# Antibody Fv substitutions against C. elegans mif-3

The target is the MIF-like protein mif-3 from Caenorhabditis elegans.

Target sequence: MPVIKVQTNVKKVSDGFEVRLAIHMAKVMKRPESQIFVSLDMNSRMTRGQLTDPLAVLDVTSSTVLTPILTEEYTVALCEFFSQELALDSDAVLINYRSLSPELIGFNGHILTENRPFISTDRARFIIGVLGIAFLAFLLQFLKYI

Starting Fv, numbered sequentially along each chain: VH: QVQLQESGPGLVKPSETLSLTCTVSGFSLSINSVHWVRQAPGKGLEWLGVIFGSGTTRYNTPFTSRLTISVDTSKNQFSLKLSSVTAADTAVYYCARLDKGYFDHWGQGTLVTVSS VL: EIVLTQSPDFQSVTPKEKVTITCRASQSVNNFLHWYQQKPDQSPKLLIKHATELVSGIPSRFSGSGSGTDFTLTINSLEAEDAATYYCQQSYDYPITFGQGTKLEIK

The two are predicted to dock like this:
Amino acid sequence: MPVIKVQTNVKKVSDGFEVRLAIHMAKVMKRPESQIFVSLDMNSRMTRGQLTDPLAVLDVTSSTVLTPILTEEYTVALCEFFSQELALDSDAVLINYRSLSPELIGFNGHILTENRPFISTDRARFIIGVLGIAFLAFLLQFLKYI
Amino acid sequence: QVQLQESGPGLVKPSETLSLTCTVSGFSLSINSVHWVRQAPGKGLEWLGVIFGSGTTRYNTPFTSRLTISVDTSKNQFSLKLSSVTAADTAVYYCARLDKGYFDHWGQGTLVTVSS
Amino acid sequence: EIVLTQSPDFQSVTPKEKVTITCRASQSVNNFLHWYQQKPDQSPKLLIKHATELVSGIPSRFSGSGSGTDFTLTINSLEAEDAATYYCQQSYDYPITFGQGTKLEIK
């Protein structure tokens, strides 16, 4: 369950930024979009040393192992995204990576464990309530293959 | 559908620059990286470096002074240049796509011989 | 730099026997270790990803095990077509490194 927290002093951010970031990073991390949590905190008072120029600070937390190769790949992809979306140069984007053990992450009323399926009963109920009975039959077929 | 193909001269003189091109298709450069790997005759595999679609590079330490990897995203082409070559640089040169830490697709390789 | 040491360097094996190839890393690579098969004059072919995951289309006689520093590639019933050189590769940290290779021949 990757979590991407964004703080920025950039004054204008297009609507849908959070969703576009989640979609982009789902592809980069090879994870379902539904597993990517994004929050955006705008209008922060921020500096880099004595400079108050536009910048962003990101916290990226993941329940999987983060390696130097993986974090380099994520950093390149995030810097491209922030350049395109916020017009920030790469030296204006700072990223903190954290890896948490599954037992330190709570989701759907439980801690994560390596043996628990990602799609839970509560997730299935949510999908049914939004998408109807016909989609439940399709989803149950899909769950059979996970 | 994913394809990588190396091309370039098979013979290079000592002290000159080895120059290769890798042409790719069937995948997004924004999500994947292209790596160069070589194999001297009868020897193992040696990673040379990586380039991302953004143009960001990393080189293996022995090659940092001689190696340049570049990308032309409009042509889906990656270039490798290795300067000041010697007989020790004789090898089959591969380009390969890295996906989640493993090389899932390789070019067929091109032999470069360094000889007078 | 993470050094990968394979054992053995060379092995001659009777068909249908079980073959075990080991790869030892100089520091932990977690499960970021992968196995390749290379036949003469061919590009390497991915067999096992993330230590244990068999690649689609690879015969089920191939399997991988291990984590951290000690890894094993197993061929449960060797076939003549399995004569090749096998490499492990780590993707934990730069530079990406390969084992020195294990050459298998069929008796």
């Amino acid at each position: 369950m990757p979590v991407i927290k964004v703080q920025t002093n950039v004054k204008k951010v297009s609507d849908g930024f959070e969703v576009r970031l989640a979609i982009h990073m789902a592809k980069v991390m090879k994870r379902p979009e539904s597993q990517i949590f994004v929050s955006l905190d705008m209008n922060s008072r921020m500096t880099r040393g004595q400079l108050t120029d536009p910048l962003a600070v990101l916290d990226v937390t993941s329940s999987t192992v983060l390696t130097p190769i993986l974090t380099e790949e994520y950093t390149v992809a995030l810097c491209e995204f922030f350049s395109q979306e916020l017009a920030l140069d790469s030296d204006a984007v700072l990223i903190n990576y954290r890896s948490l053990s599954p037992e330190l992450i709570g989701f759907n009323g439980h801690i994560l464990t390596e043996n628990r399926p990602f799609i839970s009963t509560d997730r299935a109920r949510f999908i049914i309530g939004v998408l109807g009975i016909a989609f439940l039959a399709f989803l149950l077929q899909f769950l059979k293959y996970i | 559908q994913v394809q990588l193909q190396e091309s370039g001269p098979g013979l290079v003189k000592p002290s000159e620059t080895l120059s290769l091109t890798c042409t790719v298709s069937g995948f997004s450069l924004s999500i994947n990286s292209v790596h160069w790997v070589r194999q001297a005759p009868g020897k193992g595999l040696e990673w040379l470096g990586v380039i991302f679609g953004s143009g960001t590079t990393r080189y293996n330490t022995p090659f940092t002074s001689r190696l340049t990897i570049s990308v032309d995203t409009s042509k889906n082409q990656f270039s490798l240049k290795l300067s000041s070559v010697t007989a020790a640089d004789t090898a089959v040169y591969y380009c390969a796509r890295l996906d989640k830490g493993y090389f899932d697709h390789w070019g067929q390789g091109t032999l470069v011989t360094v000889s007078s | 730099e993470i050094v990968l040491t394979q054992s053995p360097d060379f092995q001659s094996v009777t068909p249908k026997e079980k073959v075990t190839i080991t790869c030892r890393a100089s520091q932990s690579v977690n499960n970021f270790l992968h196995w390749y098969q290379q036949k003469p004059d061919q590009s390497p072919k991915l067999l096992i990803k993330h230590a244990t995951e068999l690649v689609s289309g690879i015969p089920s006689r191939f399997s991988g095990s291990g984590s951290g520093t000690d890894f094993t590639l197993t061929i449960n019933s060797l076939e003549a077509e399995d004569a090749a050189t096998y490499y492990c590769q780590q993707s934990y940290d730069y530079p990406i490194t390969f084992g020195q290779g294990t050459k298998l021949e069929i008796k």

Every structure and binding outcome here comes from computation, and none from measurement.

## 1. VH F52→Y / VL N30→Y / VL Y92→D

For this mutant, predicted association with the target is strongly disfavored relative to the starting design, which remains the parent. In the parent, VH F52 lies against the target helix at E72, E73 and V76, and VL N30 touches target V65. VL Y92 rests on target T67 and P68, while its backbone hydrogen-bonds to T67 and I69.

The mutant cannot be placed reliably on the target, so no new contacts explain the loss.

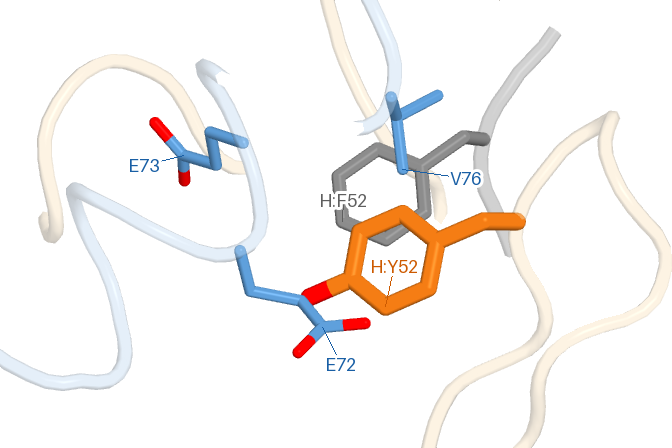
VH F52→Y, with the old side chain in gray, the new one in orange and target E72, E73 and V76 in blue. Here and below, any dashes link polar atoms that lie close in one sampled model; the text goes by what most predictions agree on, which may be fewer bonds.

## 2. VH F52→W / VH K100→L / VL Y92→F

Applied to the parent, these substitutions are predicted to favor binding. VH W52 keeps the packing on target E72, E73 and V76 and adds a hydrogen bond to E73, as an indole can and a phenyl ring cannot. The unchanged VH S33 also gains a bond to that glutamate.

VH L100 touches target M29 as well as K30, and may help by removing a positive charge beside that lysine. VL F92 holds on to target T67 but loses P68 and I69 in this model. The credit cannot be divided, and all three substitutions carry forward.

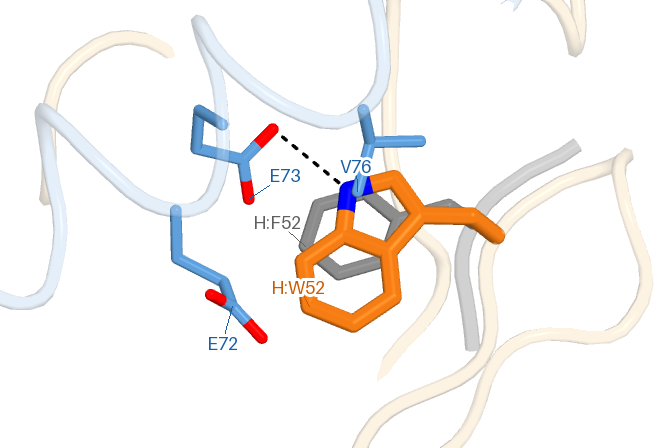
VH F52→W with target E72, E73 and V76.

## 3. VH T56→I / VL V29→I

The computed effect of this pair on binding is about neutral. VH T56 has no stable contact in the parent, whereas the larger isoleucine reaches target V76. VL position 29 makes no lasting contact with either side chain.

VH S54 gains packing and a backbone hydrogen bond with target E80, while VL F92 loses its backbone bond to target T67. These changes may offset each other. The parent is kept.

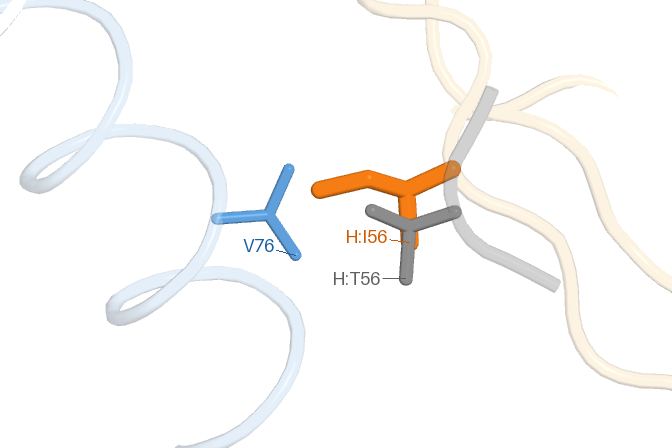
VH T56→I with target V76.

## 4. VH T57→K / VL N30→Y / VL F92→Y

Once these substitutions are introduced, the modelled interaction probably weakens. VH position 57 engages the target neither before nor after, and VL Y30 touches target V65 as the asparagine does. VL Y92 recovers packing on target P68 and the backbone bond with I69, but loses the bond to T67.

These contacts offer no clear reason for a loss, and the parent stays.

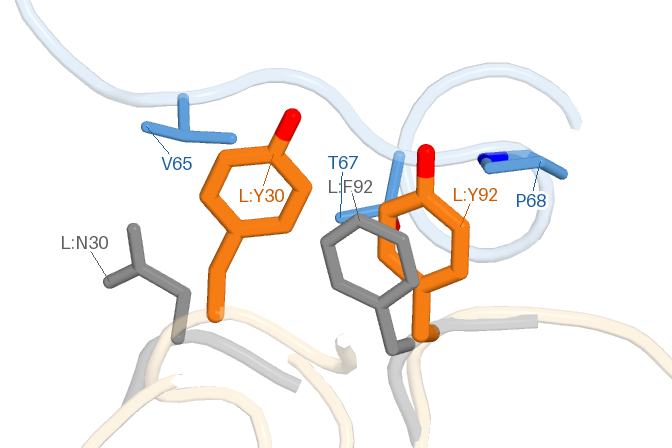
VL F92→Y / VL N30→Y with target V65, T67 and P68.

## 5. VH W52→L / VH D99→E / VL D93→Y

For predicted binding, this combination is harmful. VH L52 touches only target E72, giving up the tryptophan's contacts with E73 and V76. VH E99 preserves the salt bridge to target K30, and VL Y93 sits on target P68 as the aspartate does.

Elsewhere, VH S30 picks up target E80 and VH L100 reaches target L70, but VL F92 loses its bond to target T67 and VL Y94 leaves target E72. Reduced coverage of the helix is a plausible cause, though it is not isolated. Nothing carries forward.

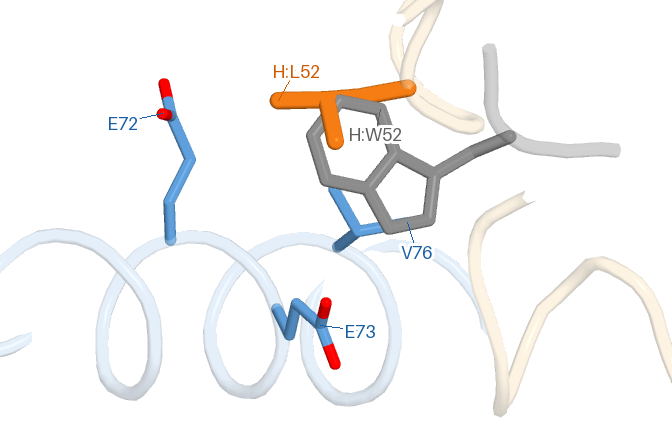
VH W52→L with target E72, E73 and V76.

## 6. VH R58→Y / VH D99→Q

For the binder carrying this pair, predicted association is favored over the parent. VH R58 and VH D99 form salt bridges with target E72 and K30, respectively. Their neutral replacements hydrogen-bond to the same partners and also pack against them. Exposed salt bridges often contribute little because water competes for the charges, so a close-fitting polar group may serve better.

VH I31 shifts from target K27 and V28 to A77 and E80, VH W52 reaches target I69, and VH S33 loses its bond to target E73. This mutant becomes the parent.

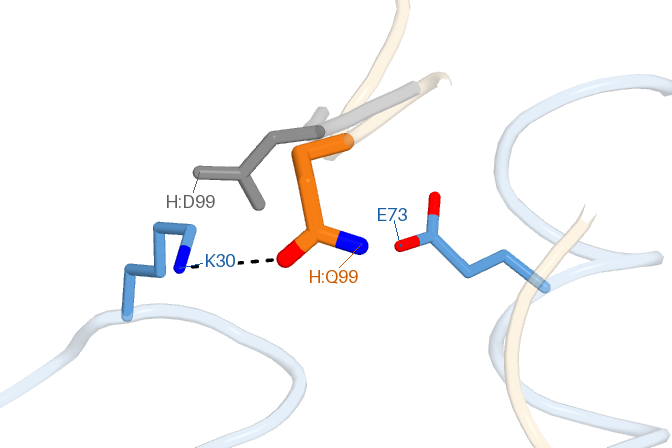
VH D99→Q with target K30 and E73.

## 7. VH L29→I / VH S54→N / VH L98→G

Applied to the parent, this set favors binding in the prediction. VH S54 only grazes target V76, whereas the longer asparagine hydrogen-bonds to target E80, a natural partner for an amide donor. VH G98 gives up the leucine's packing on target I69, and VH position 29 has no stable contact in either form.

VH W52 regains its bond to target E73, VH T56 meets target V76, and VH L100 extends to target E73. In exchange, VH I31 leaves target A77 and E80, and VH W52 leaves target I69. The loops may settle better against the helix, but no single substitution can be credited. All three carry forward.

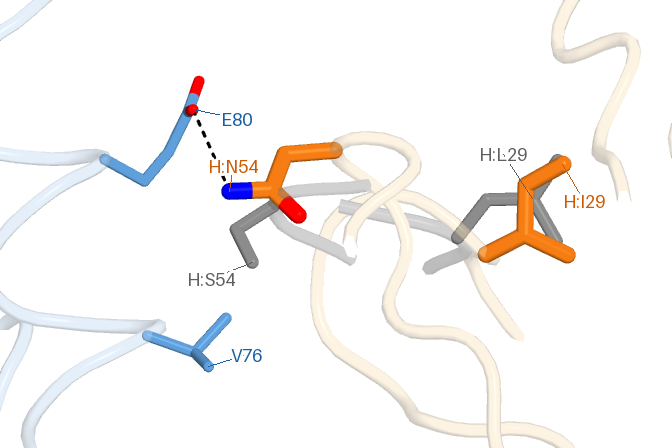
VH S54→N / VH L29→I with target V76 and E80, the old binder overlaid on the new pose.

## 8. VH W52→R / VH L100→H / VL D93→V

The predicted effect of these substitutions is highly detrimental. VH R52 merely brushes target E72 and V76 and loses E73, suggesting that a complementary charge does not replace the indole's broad face. VH H100 hydrogen-bonds to target E73 and the V28 backbone, and VL V93 keeps the contact with target P68.

VH Q99 turns its hydrogen bonding from target K30 to the backbone of K27 and V28. VH T56 leaves target V76, and VL F92 loses its bond to target T67. The parent is retained.

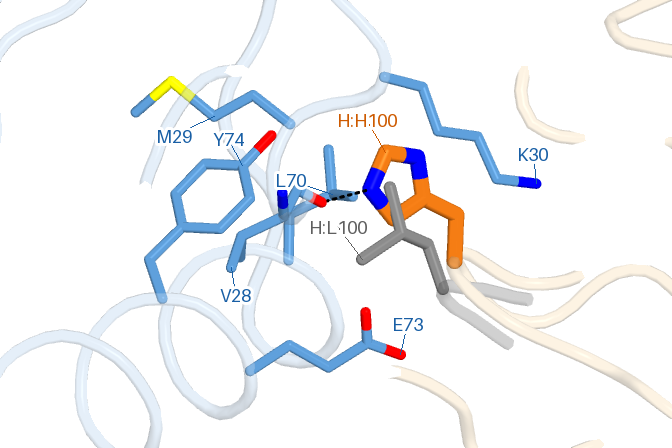
VH L100→H with target V28, M29, K30, L70, E73 and Y74.

## 9. VH T57→S / VH Q99→D / VL F92→L

With these substitutions in place, the modelled interaction weakens sharply. The Fv adopts a different pose. VL L92 makes backbone bonds to target R31 and Q35 in place of the phenylalanine's contacts along T67 to I69, and VH S57 gains a backbone bond to target K27.

VH D99 leaves target K30, bonds to S34 and lies near the like-charged E33. Because the whole binder moves, these contacts say little about each substitution at the original site. The parent stays.

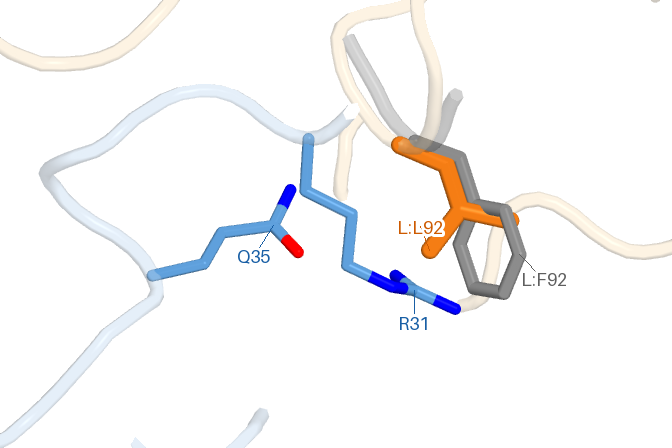
VL F92→L with target R31 and Q35, the old binder overlaid on the new pose.

## 10. VH N54→R / VH Q99→E / VH L100→Y

For binding to the target, this set is predicted to be very harmful. VH R54 lies against target E80 but hydrogen-bonds to Q84 instead. VH E99 trades the glutamine's hydrogen bond and packing on target K30 for a salt bridge. VH Y100 keeps the leucine's partners and adds a bond to the target V28 backbone.

Packing on target E72 passes from VH W52 to VH Y58. The contacts do not readily explain so large a loss, and the mutant is dropped.

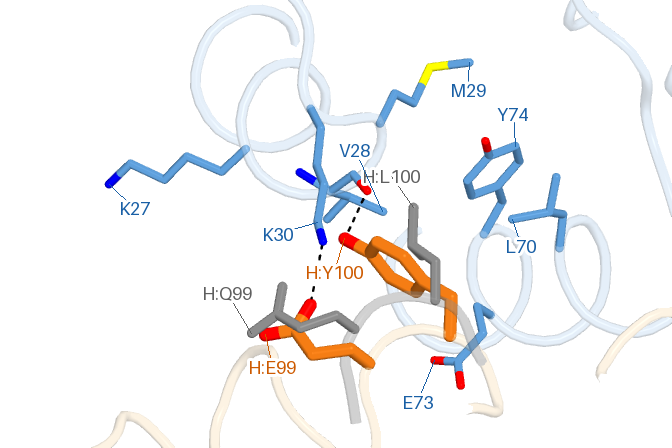
VH L100→Y / VH Q99→E with target K27 to K30, L70, E73 and Y74.

## 11. VH T56→I / VL N30→Y / VL F92→L

For this mutant, computed association is strongly disfavored relative to the parent. VL L92 keeps only its packing on target T67, losing P68 and the backbone bonds to T67 and I69. An aromatic side chain may help position this stretch of binder backbone. VL Y30 sits more fully on target V65, while VH I56 only skims target E72 and V76.

VH I31 and VH Y58 gain contacts, but the bonds from VH W52 to target E73 and VH N54 to target E80 disappear. The parent is unchanged.

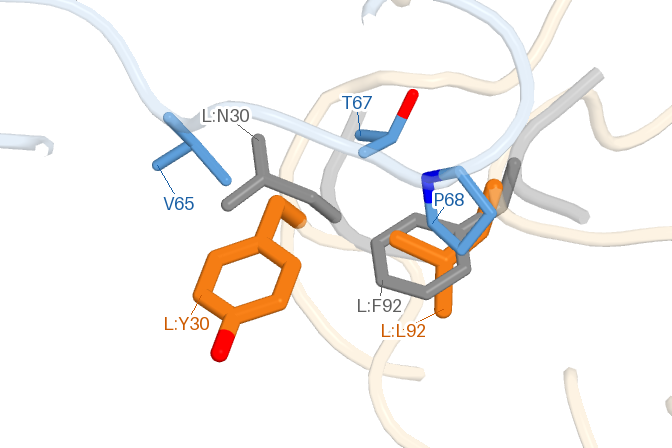
VL F92→L / VL N30→Y with target V65, T67 and P68.

## 12. VH S33→Y / VH W52→V / VH Y58→I

Applied to the parent, these substitutions heavily disfavor predicted binding. In the parent, VH S33 and VH Y58 lightly touch target E73 and E72, respectively, while VH W52 covers both along with V76.

No dependable pose emerges for the mutant. Valine is probably too small to stand in for tryptophan, but the other changes may contribute. None is kept.

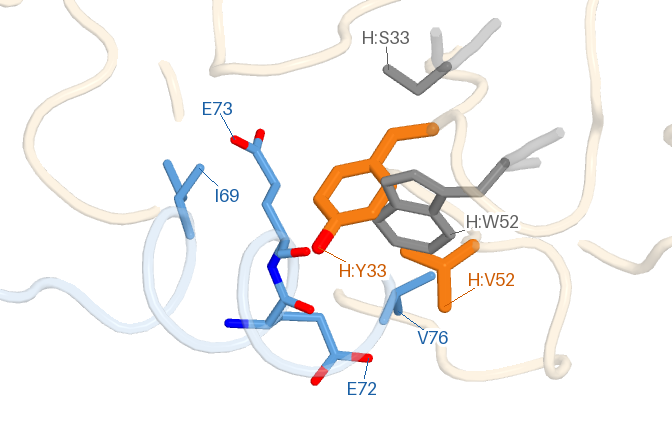
VH S33→Y / VH W52→V with target I69, E72, E73 and V76.

## 13. VH T56→Y / VL F92→E / VL D93→W

The expected effect of this combination on binding is severely detrimental. In the parent, VH T56 touches target V76, VL F92 runs along target T67 to I69, and VL D93 meets target P68.

The mutant's placement is uncertain. A charge at VL 92 may suit this uncharged patch poorly, and the new rings may crowd the interface, but both ideas are untested alone. The parent stays.

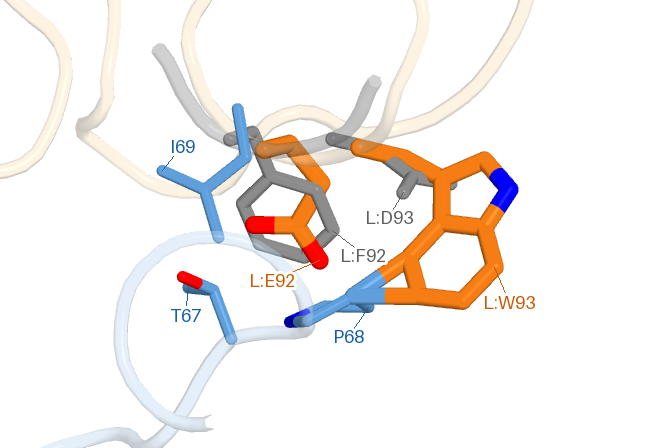
VL F92→E / VL D93→W with target T67, P68 and I69.

## 14. VH W52→K / VH T56→V

Once this pair is introduced, the predicted interaction weakens greatly. Both parent residues touch target V76, and VH W52 also engages target E72 and E73. The mutant has no trustworthy pose to compare.

Valine is close to threonine in size, so exchanging the rigid indole for a flexible lysine is the likelier cause. The parent is kept.

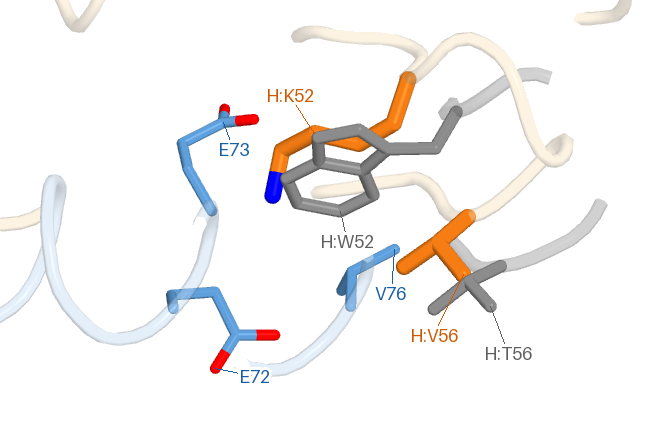
VH W52→K / VH T56→V with target E72, E73 and V76.

## Final design and what the target wants

The best design is mutant 7, which has a confidently modelled interface and is predicted to bind far better than the start. It carries VH L29→I / F52→W / S54→N / R58→Y / L98→G / D99→Q / K100→L and VL Y92→F.

Final sequence: VH: QVQLQESGPGLVKPSETLSLTCTVSGFSISINSVHWVRQAPGKGLEWLGVIWGNGTTYYNTPFTSRLTISVDTSKNQFSLKLSSVTAADTAVYYCARGQLGYFDHWGQGTLVTVSS VL: EIVLTQSPDFQSVTPKEKVTITCRASQSVNNFLHWYQQKPDQSPKLLIKHATELVSGIPSRFSGSGSGTDFTLTINSLEAEDAATYYCQQSFDYPITFGQGTKLEIK

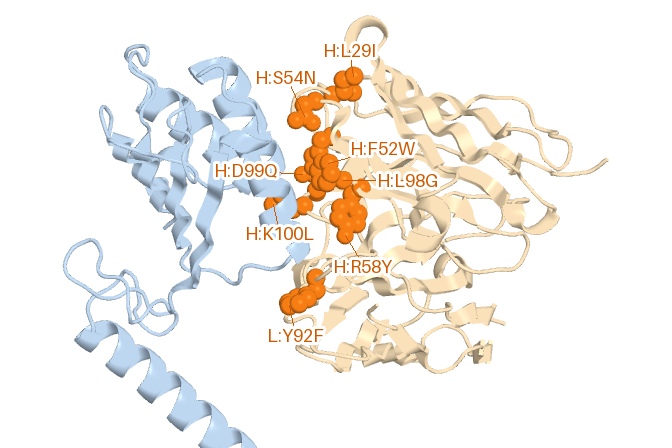
The final complex, with the target in pale blue, the binder in pale orange and side chains that differ from the start as orange spheres.

Along the target helix, the predictions favor tryptophan at VH 52, covering target E72, E73 and V76 and donating a hydrogen bond to E73. Beside it, VH N54 offers an amide to target E80 and the small VH T56 meets target V76. Around target K30 they favor neutral side chains: glutamine at VH 99 for hydrogen bonding and leucine at VH 100 for packing.

On the target stretch from V65 to L70, they favor an aromatic residue at VL 92, preferably phenylalanine, with its backbone bonded to target T67 and I69. VL F32, Y94 and I96 supply further packing and are never varied.

The predictions disfavor mutants with aliphatic or charged residues at VH 52 or VL 92, and those that put an acid back at VH 99. Every mutant with VL Y30 or a polar ring at VH 100 also fares worse or probably worse. Since substitutions always come in groups, these are trends across combinations. Overall, the predictions favor close packing and neutral hydrogen bonds over matching each target charge with its opposite.